User: Which surface does the binder cover on this DUF1330 domain-containing protein from Pseudomonadota?

Target sequence: MSVIAIVNIEISDIEKYVESGYVEHAGSTVTQYGGTYLVRAGNTVVIEGDPKPARVILIEFDSMENFNKWYDSNEYAPWKKVRHRLAKNDMFVVEALSKEDSNLIASANDA

Starting minibinder: SMEKFIILVIPAKPGQTEAEIGSVGNLKAVVIEAKDLEEAKEKAVKKVKKEYGVEEVAEVMEAY

In silico complex, binder last:
């Protein structure tokens, strides 16, 4: 079952964050473990409510197991520490609906 | 108004293998002040070409 990691990152010192090398190096660790970026801080618009999105990242992994392998990997570990030190982070993982299941639901709604 | 963007620029090099494209040494991250993302990407490409001697760019994106 595919999973999507949903991340909101609040950076207080953007220059320090970039100088750390996180932006240049962390992404390759994601792809090493089969992760795919669906959103990488694209323009975010609040439509309703009072959410506080800052920099939103969505990453899909083929399984919760593959997410855990990346998150706990030796390759990602130093970059995880950098991100925790230089930013305030919220992260959670949800199961994705497959395209087949989404299409099946849409067909069932037709009259 | 002007905003700060983090832009990742991926240079293209002659003879570069697929493994080398993803390597840490090929990616350049820059902070750009611009009015929007499109302008930020344009400025980032120009900056990376000037400052790092990059001839061609394979990809440019906003990143973290």
């Amino acid at each position: 079952m595919s999973v999507i990691a949903i991340v909101n990152i609040e950076i207080s010192d953007i220059e320090k964050y970039v100088e750390s090398g996180y932006v240049e190096h962390a992404g390759s660790t994601v792809t090493q473990y089969g992760g795919t970026y669906l959103v990488r801080a694209g323009n975010t618009v609040v439509i309703e409510g009072d959410p506080k999105p800052a920099r939103v990242i969505l990453i899909e992994f083929d399984s919760m197991e593959n997410f855990n392998k990346w998150y706990d990997s030796n390759e990602y570990a130093p970059w995880k520490k950098v991100r925790h030190r230089l930013a305030k982070n919220d992260m959670f993982v949800v199961e994705a609906l497959s395209k087949e299941d989404s299409n099946l639901i849409a067909s069932a709604n037709d009259a | 108004s002007m905003e700060k963007f983090i832009i990742l620029v991926i240079p293209a090099k002659p003879g570069q293998t697929e493994a080398e494209i993803g390597s840490v040494g090929n990616l350049k991250a820059v902070v750009i002040e611009a009015k929007d993302l499109e302008e930020a990407k344009e400025k980032a490409v120009k900056k990376v070409k000037k400052e790092y001697g990059v001839e061609e760019v394979a990809e440019v994106m906003e990143a973290y």

Expert: It covers a helical patch, where the target's hydrophobic Ile14, Val18 and Val23 lie beside the acidic Glu15 and Glu24, and extends toward Arg40 and Arg55 on the target's strands. All structures and changes in binding here are computed, not measured.

User: What happens with the binder mutations I6F and Y64I?

Expert: Ile6, on the first strand, touches target Ile14, Tyr17, Val18, Val23 and Arg55, while the terminal Tyr64 meets target Arg40, Ala41, Arg55 and Ile57. Computed binding goes down, and the candidate cannot be placed reliably. Either crowding at 6 or losing the ring at 64 could be responsible.

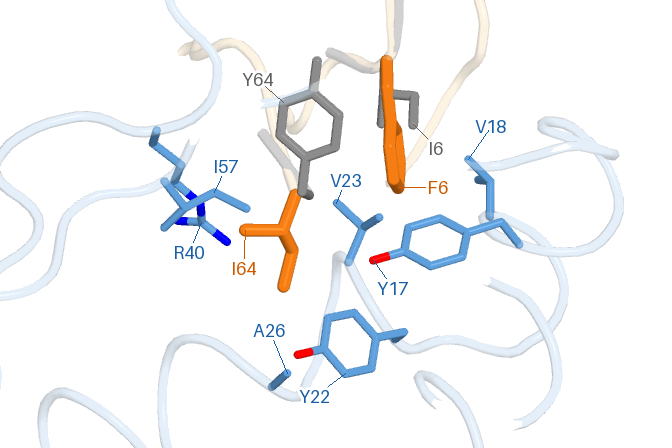
I6F and Y64I overlaid on the earlier pose near target Val18, Val23 and Arg40, with old side chains gray, new ones orange and target residues blue. Throughout, dashed lines are the polar contacts of just the one model drawn; the description keeps to bonds found in a majority of the models.

User: And G22Y?

Expert: Gly22, in the first helix, has no lasting target contact. The modelled interface improves, making this the best design so far. The tyrosine also stays off the target, but binder Leu27 now reaches target Glu24, suggesting an indirect effect.

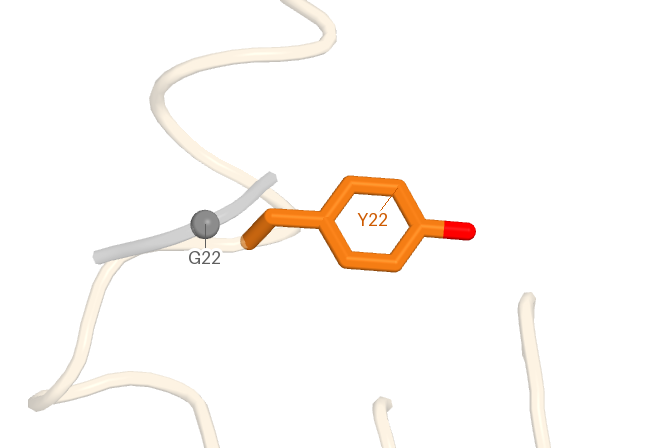
G22Y, with no target residue close enough to draw.

User: What if that design takes K13N, A19S, A29L and K43L?

Expert: Only Ala29, on the second strand, touches the target, meeting Val23 and Glu24 and making a backbone hydrogen bond to Glu24. This candidate is a poorer predicted binder. Leu29 adds target Val18 but loses that bond, and binder Lys4 loses its salt bridge to target Glu15. The bulkier leucine may displace the strand, though the other mutations could contribute.

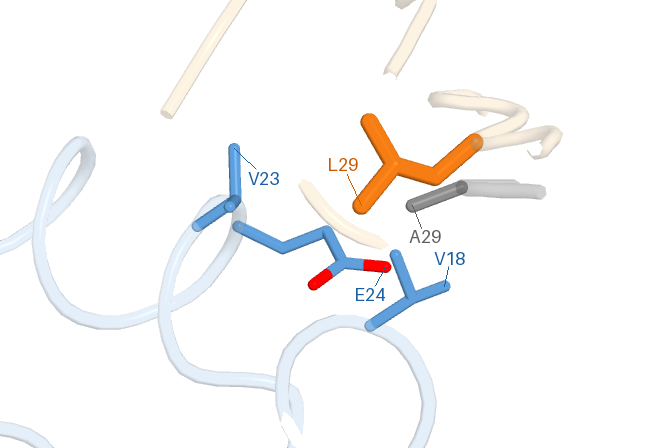
A29L beside target Val18, Val23 and Glu24.

User: How about L8V with Y64H?

Expert: Leu8, on the first strand, grazes target Val23 and Glu24, and Tyr64 lies against the target's arginines. The modelled interface deteriorates. His64 keeps the same partners, Val8 only brushes Val23, and binder Leu27 leaves Glu24. Both new side chains are smaller and may fill the space less well.

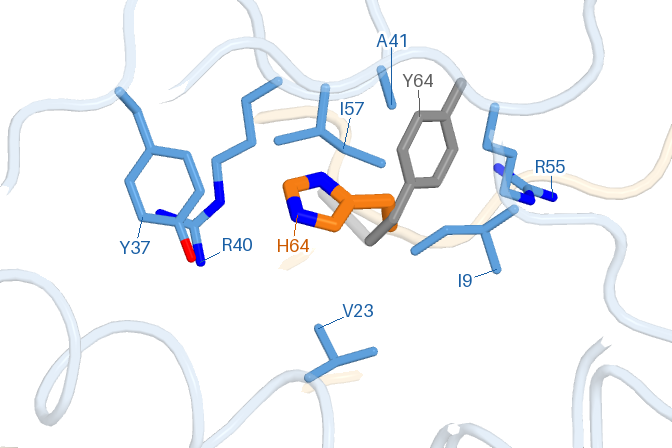
Y64H near target Arg40, Ala41, Arg55 and Ile57.

User: What does A29K do alone?

Expert: Ala29 sits against target Val23 and Glu24. Computed binding goes down sharply, leaving no dependable pose. Despite the acid nearby, a long, charged side chain probably cannot fit where the backbone comes so close.

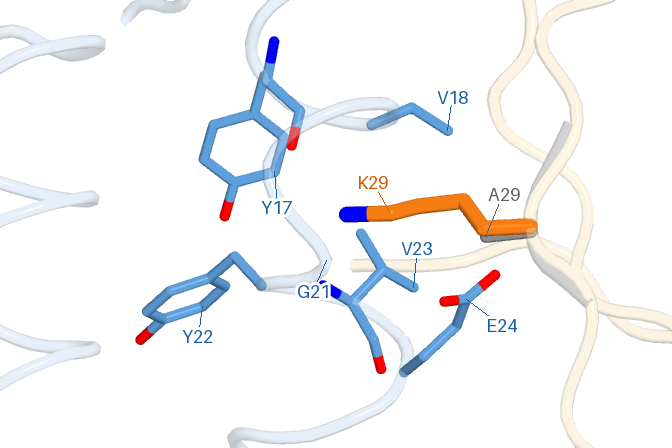
A29K overlaid on the earlier pose near target Val18, Val23 and Glu24.

User: And A29Y?

Expert: It replaces the same alanine, with its backbone bond to target Glu24. The result is a poorer predicted binder. Tyr29 retains both neighbours but not the bond, while binder Glu62 gains a salt bridge to target Arg55 and binder Val24 leaves target His25. The ring seems to shift the binder.

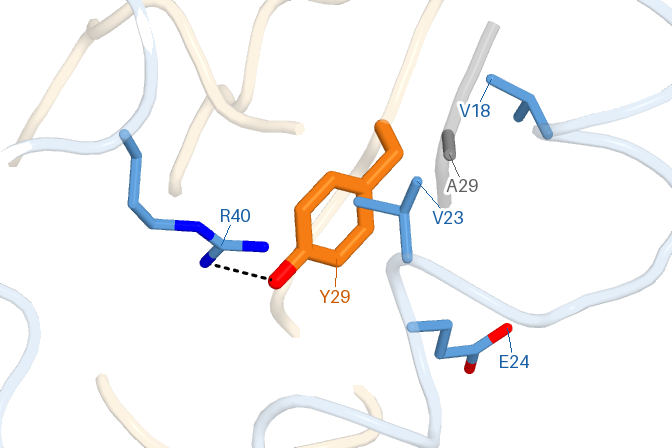
A29Y beside target Val23 and Glu24.

User: What about K4A, L8W, V31L and E62G together?

Expert: All sit on strands. On the target, Lys4 touches Ile14 and pairs with Glu15, Leu8 grazes Val23 and Glu24, Val31 meets Ile14, Glu15 and Val18, and Glu62 meets Ala41. The modelled interface deteriorates greatly, and no placement is trustworthy. Lost charge pairing, added bulk or a glycine-loosened strand could each matter.

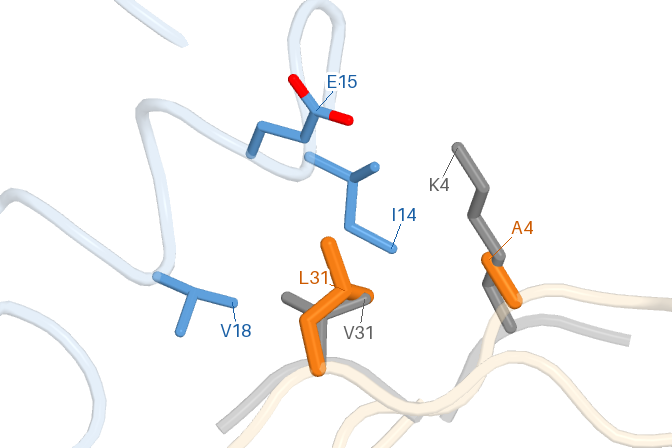
V31L and K4A near target Ile14, Glu15 and Val18.

User: And L8F, Q16D, L27K and E59D?

Expert: Leu8 skims target Val23 and Glu24, and Leu27, on the second strand, rests on Glu24. The other two have no regular target partner. Computed binding goes far down, with the pose uncertain. A ring at 8 may be too large, but nothing isolates it.

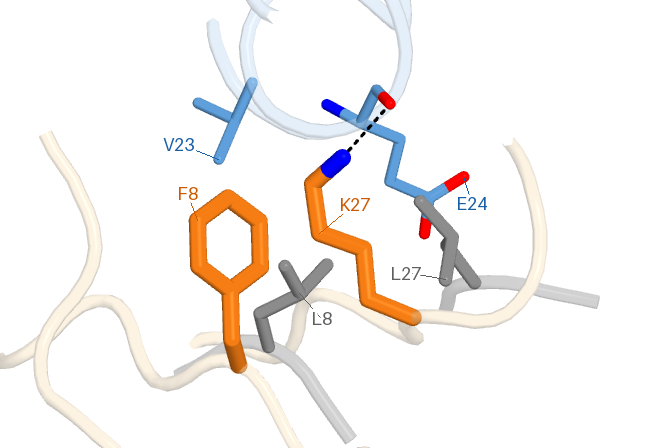
L8F and L27K near target Val23 and Glu24.

User: What does L8I do by itself?

Expert: Leu8 has only that light contact with target Val23 and Glu24. The candidate is a poorer predicted binder. Ile8 sits more firmly on Val23, but neither it nor binder Leu27 reaches Glu24. Branching near the backbone, shared with valine, may suit this spot less well.

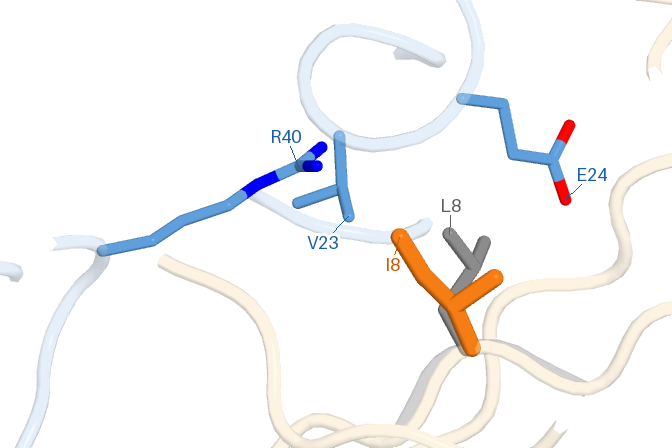
L8I near target Val23 and Glu24.

User: And V24I?

Expert: The binder's Val24, in a loop, leans on target His25. Computed binding is about the same, so valine stays. Isoleucine keeps that contact, and its extra carbon apparently adds little.

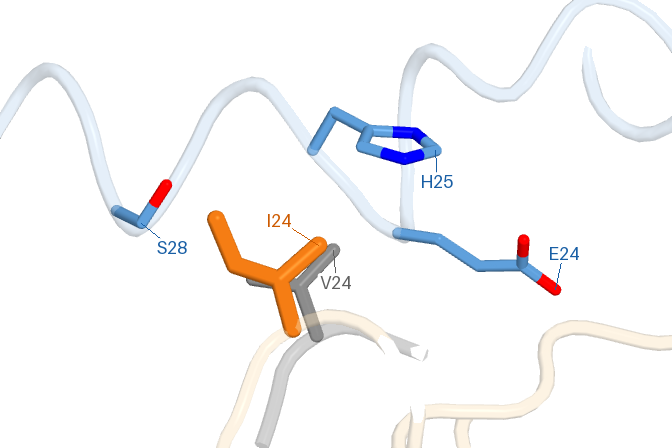
V24I near target Glu24, His25 and Ser28.

User: What about I6M with V30L?

Expert: Ile6 now contacts target Ile14, Tyr17, Val18 and Val23, while Val30, on the second strand, brushes Val18. The modelled interface deteriorates. Met6 reaches target Ile11 and Arg55 but gives up Val23, Leu30 still only brushes Val18, and binder Leu27 leaves target Glu24. Flexible methionine may fit less snugly, though V30L could share responsibility.

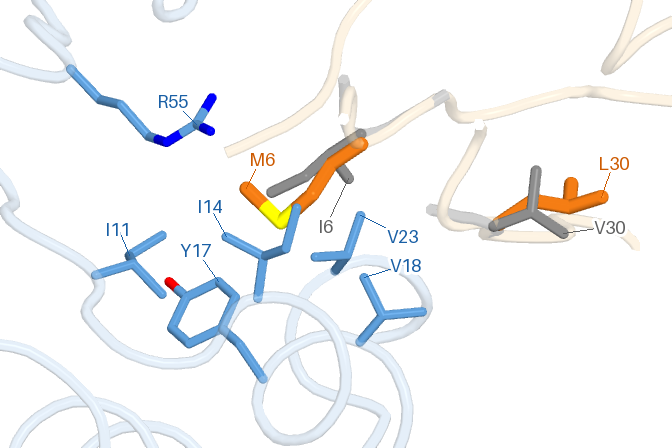
I6M and V30L near target Ile14, Val18 and Val23.

User: And L8Y with V31I?

Expert: Leu8 borders target Val23 and Glu24, and Val31 lies against target Ile14, Glu15 and Val18. This is a much poorer predicted binder, without a credible pose. Every aromatic at 8 has accompanied such a drop, suggesting limited room, but always alongside other mutations.

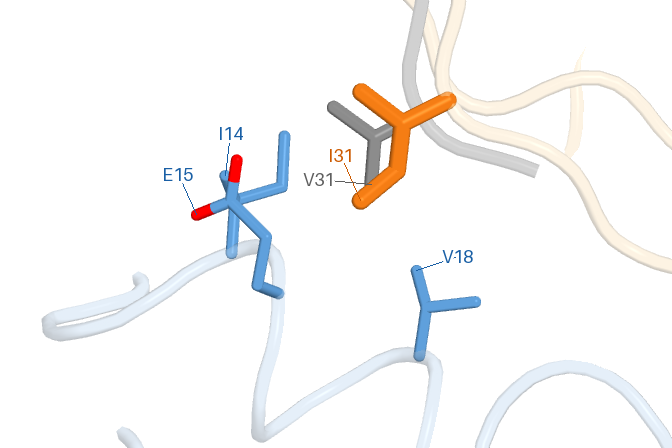
V31I near target Ile14, Glu15 and Val18.

User: What happens with I6V and L27K?

Expert: Ile6 sits on the target's hydrophobic patch, and Leu27 on its Glu24. Computed binding goes up, giving a new best design so far. Val6 keeps target Ile14, Val18 and Val23 but drops Tyr17, Lys27 lightly touches target Glu24 and Ser28, and binder Lys4 leaves Ile14. Valine may nest more easily, and lysine may suit the acidic surroundings, although no salt bridge appears. Their shares cannot be separated.

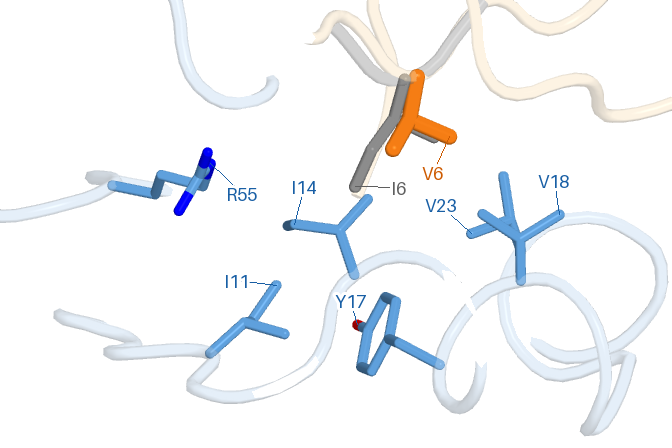
I6V near target Ile14, Val18 and Val23.

User: Starting from there, what does A63Y do?

Expert: Ala63, in the terminal loop, touches target Arg40. The modelled interface deteriorates. Tyr63 keeps Arg40 and adds target Val23, so the contacts do not explain the decline.

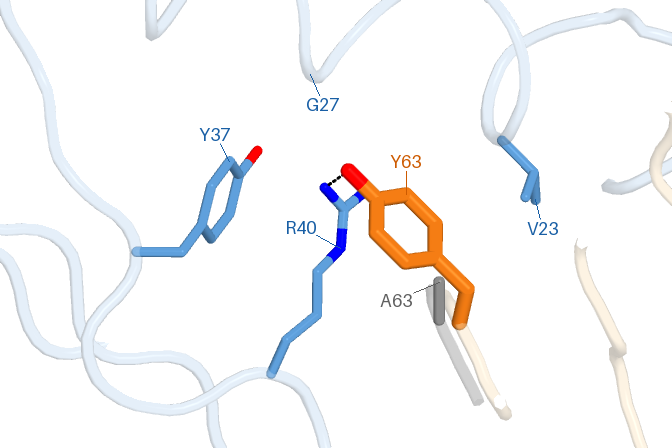
A63Y near target Val23 and Arg40.

User: And P11I with M61T?

Expert: Pro11, on the first strand, has no stable target contact, and Met61, on the third, grazes target Arg40. The candidate is a better predicted binder, and both mutations carry forward. Neither new residue holds a target contact. Both favor strands, so they may steady the binder's sheet.

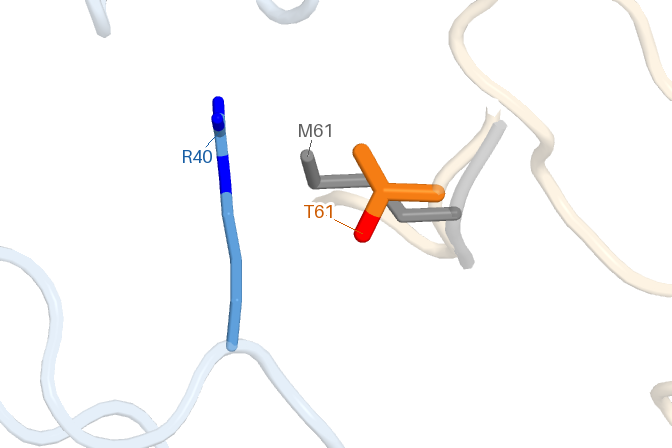
M61T near target Arg40.

User: What about I10T, A12K, G25E and E51K?

Expert: These lie in the first strand, loops and the second helix, none in sustained contact with the target. Computed binding goes up, and this becomes the best design so far. The new residues also stay clear, so contacts offer no explanation.

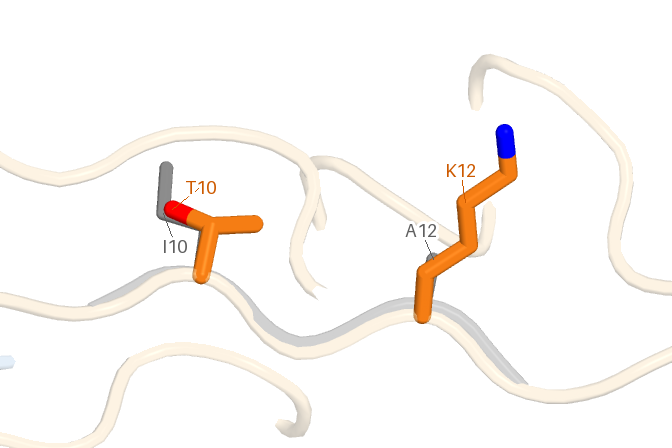
I10T and A12K, with no target residue close enough to draw.

User: And A29R with Y64L?

Expert: Ala29 still meets target Val23 and hydrogen-bonds to Glu24. Tyr64 now touches target Ile11, Ile14, Ala41 and Arg55, with a backbone hydrogen bond involving Tyr17. The modelled interface deteriorates severely, and no reliable pose emerges. Arginine probably crowds position 29 as lysine seems to, and losing the tyrosine may compound that.

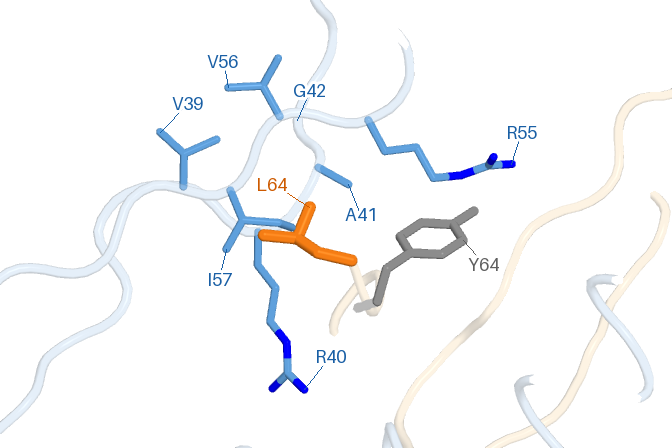
Y64L overlaid on the earlier pose near target Arg40, Ala41 and Arg55.

User: Which design is best overall, and what does this target want?

Expert: It carries G22Y, I6V, L27K, P11I, M61T, I10T, A12K, G25E and E51K. It is a far better predicted binder than the start, with a confidently modelled interface.

Final sequence: SMEKFVILVTIKKPGQTEAEIYSVENKKAVVIEAKDLEEAKEKAVKKVKKKYGVEEVAEVTEAY

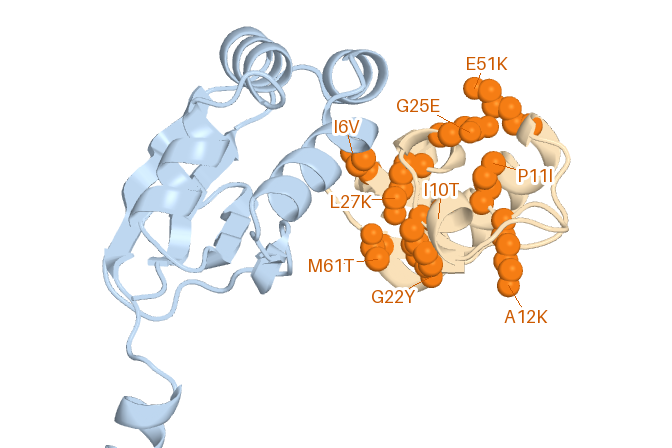
The final complex, with the target pale blue, the binder pale orange and side chains that differ from the start as orange spheres.

The predictions favor compact hydrophobic side chains against the target's helical patch: binder Val6 on Ile14, Val18 and Val23, Val31 on Ile14 and Val18, and Leu8 on Val23 and Glu24. The clearest preference is for a small residue at 29, where alanine preserves the backbone bond to target Glu24.

Around these, the favored design pairs Lys4 with target Glu15 and sets Lys27 against Glu24, Val24 against His25, Ala63 against Arg40, and Tyr64 among Ile11, Ile14, Ala41 and Arg55. Mutations outside the interface can also raise computed binding.

The predictions argue against enlarging 29 and against tyrosine at 63 or isoleucine at 8. Less certainly, since these mutations never come alone, they disfavor aromatics at 8, more bulk at 6 or 31, and replacing Tyr64.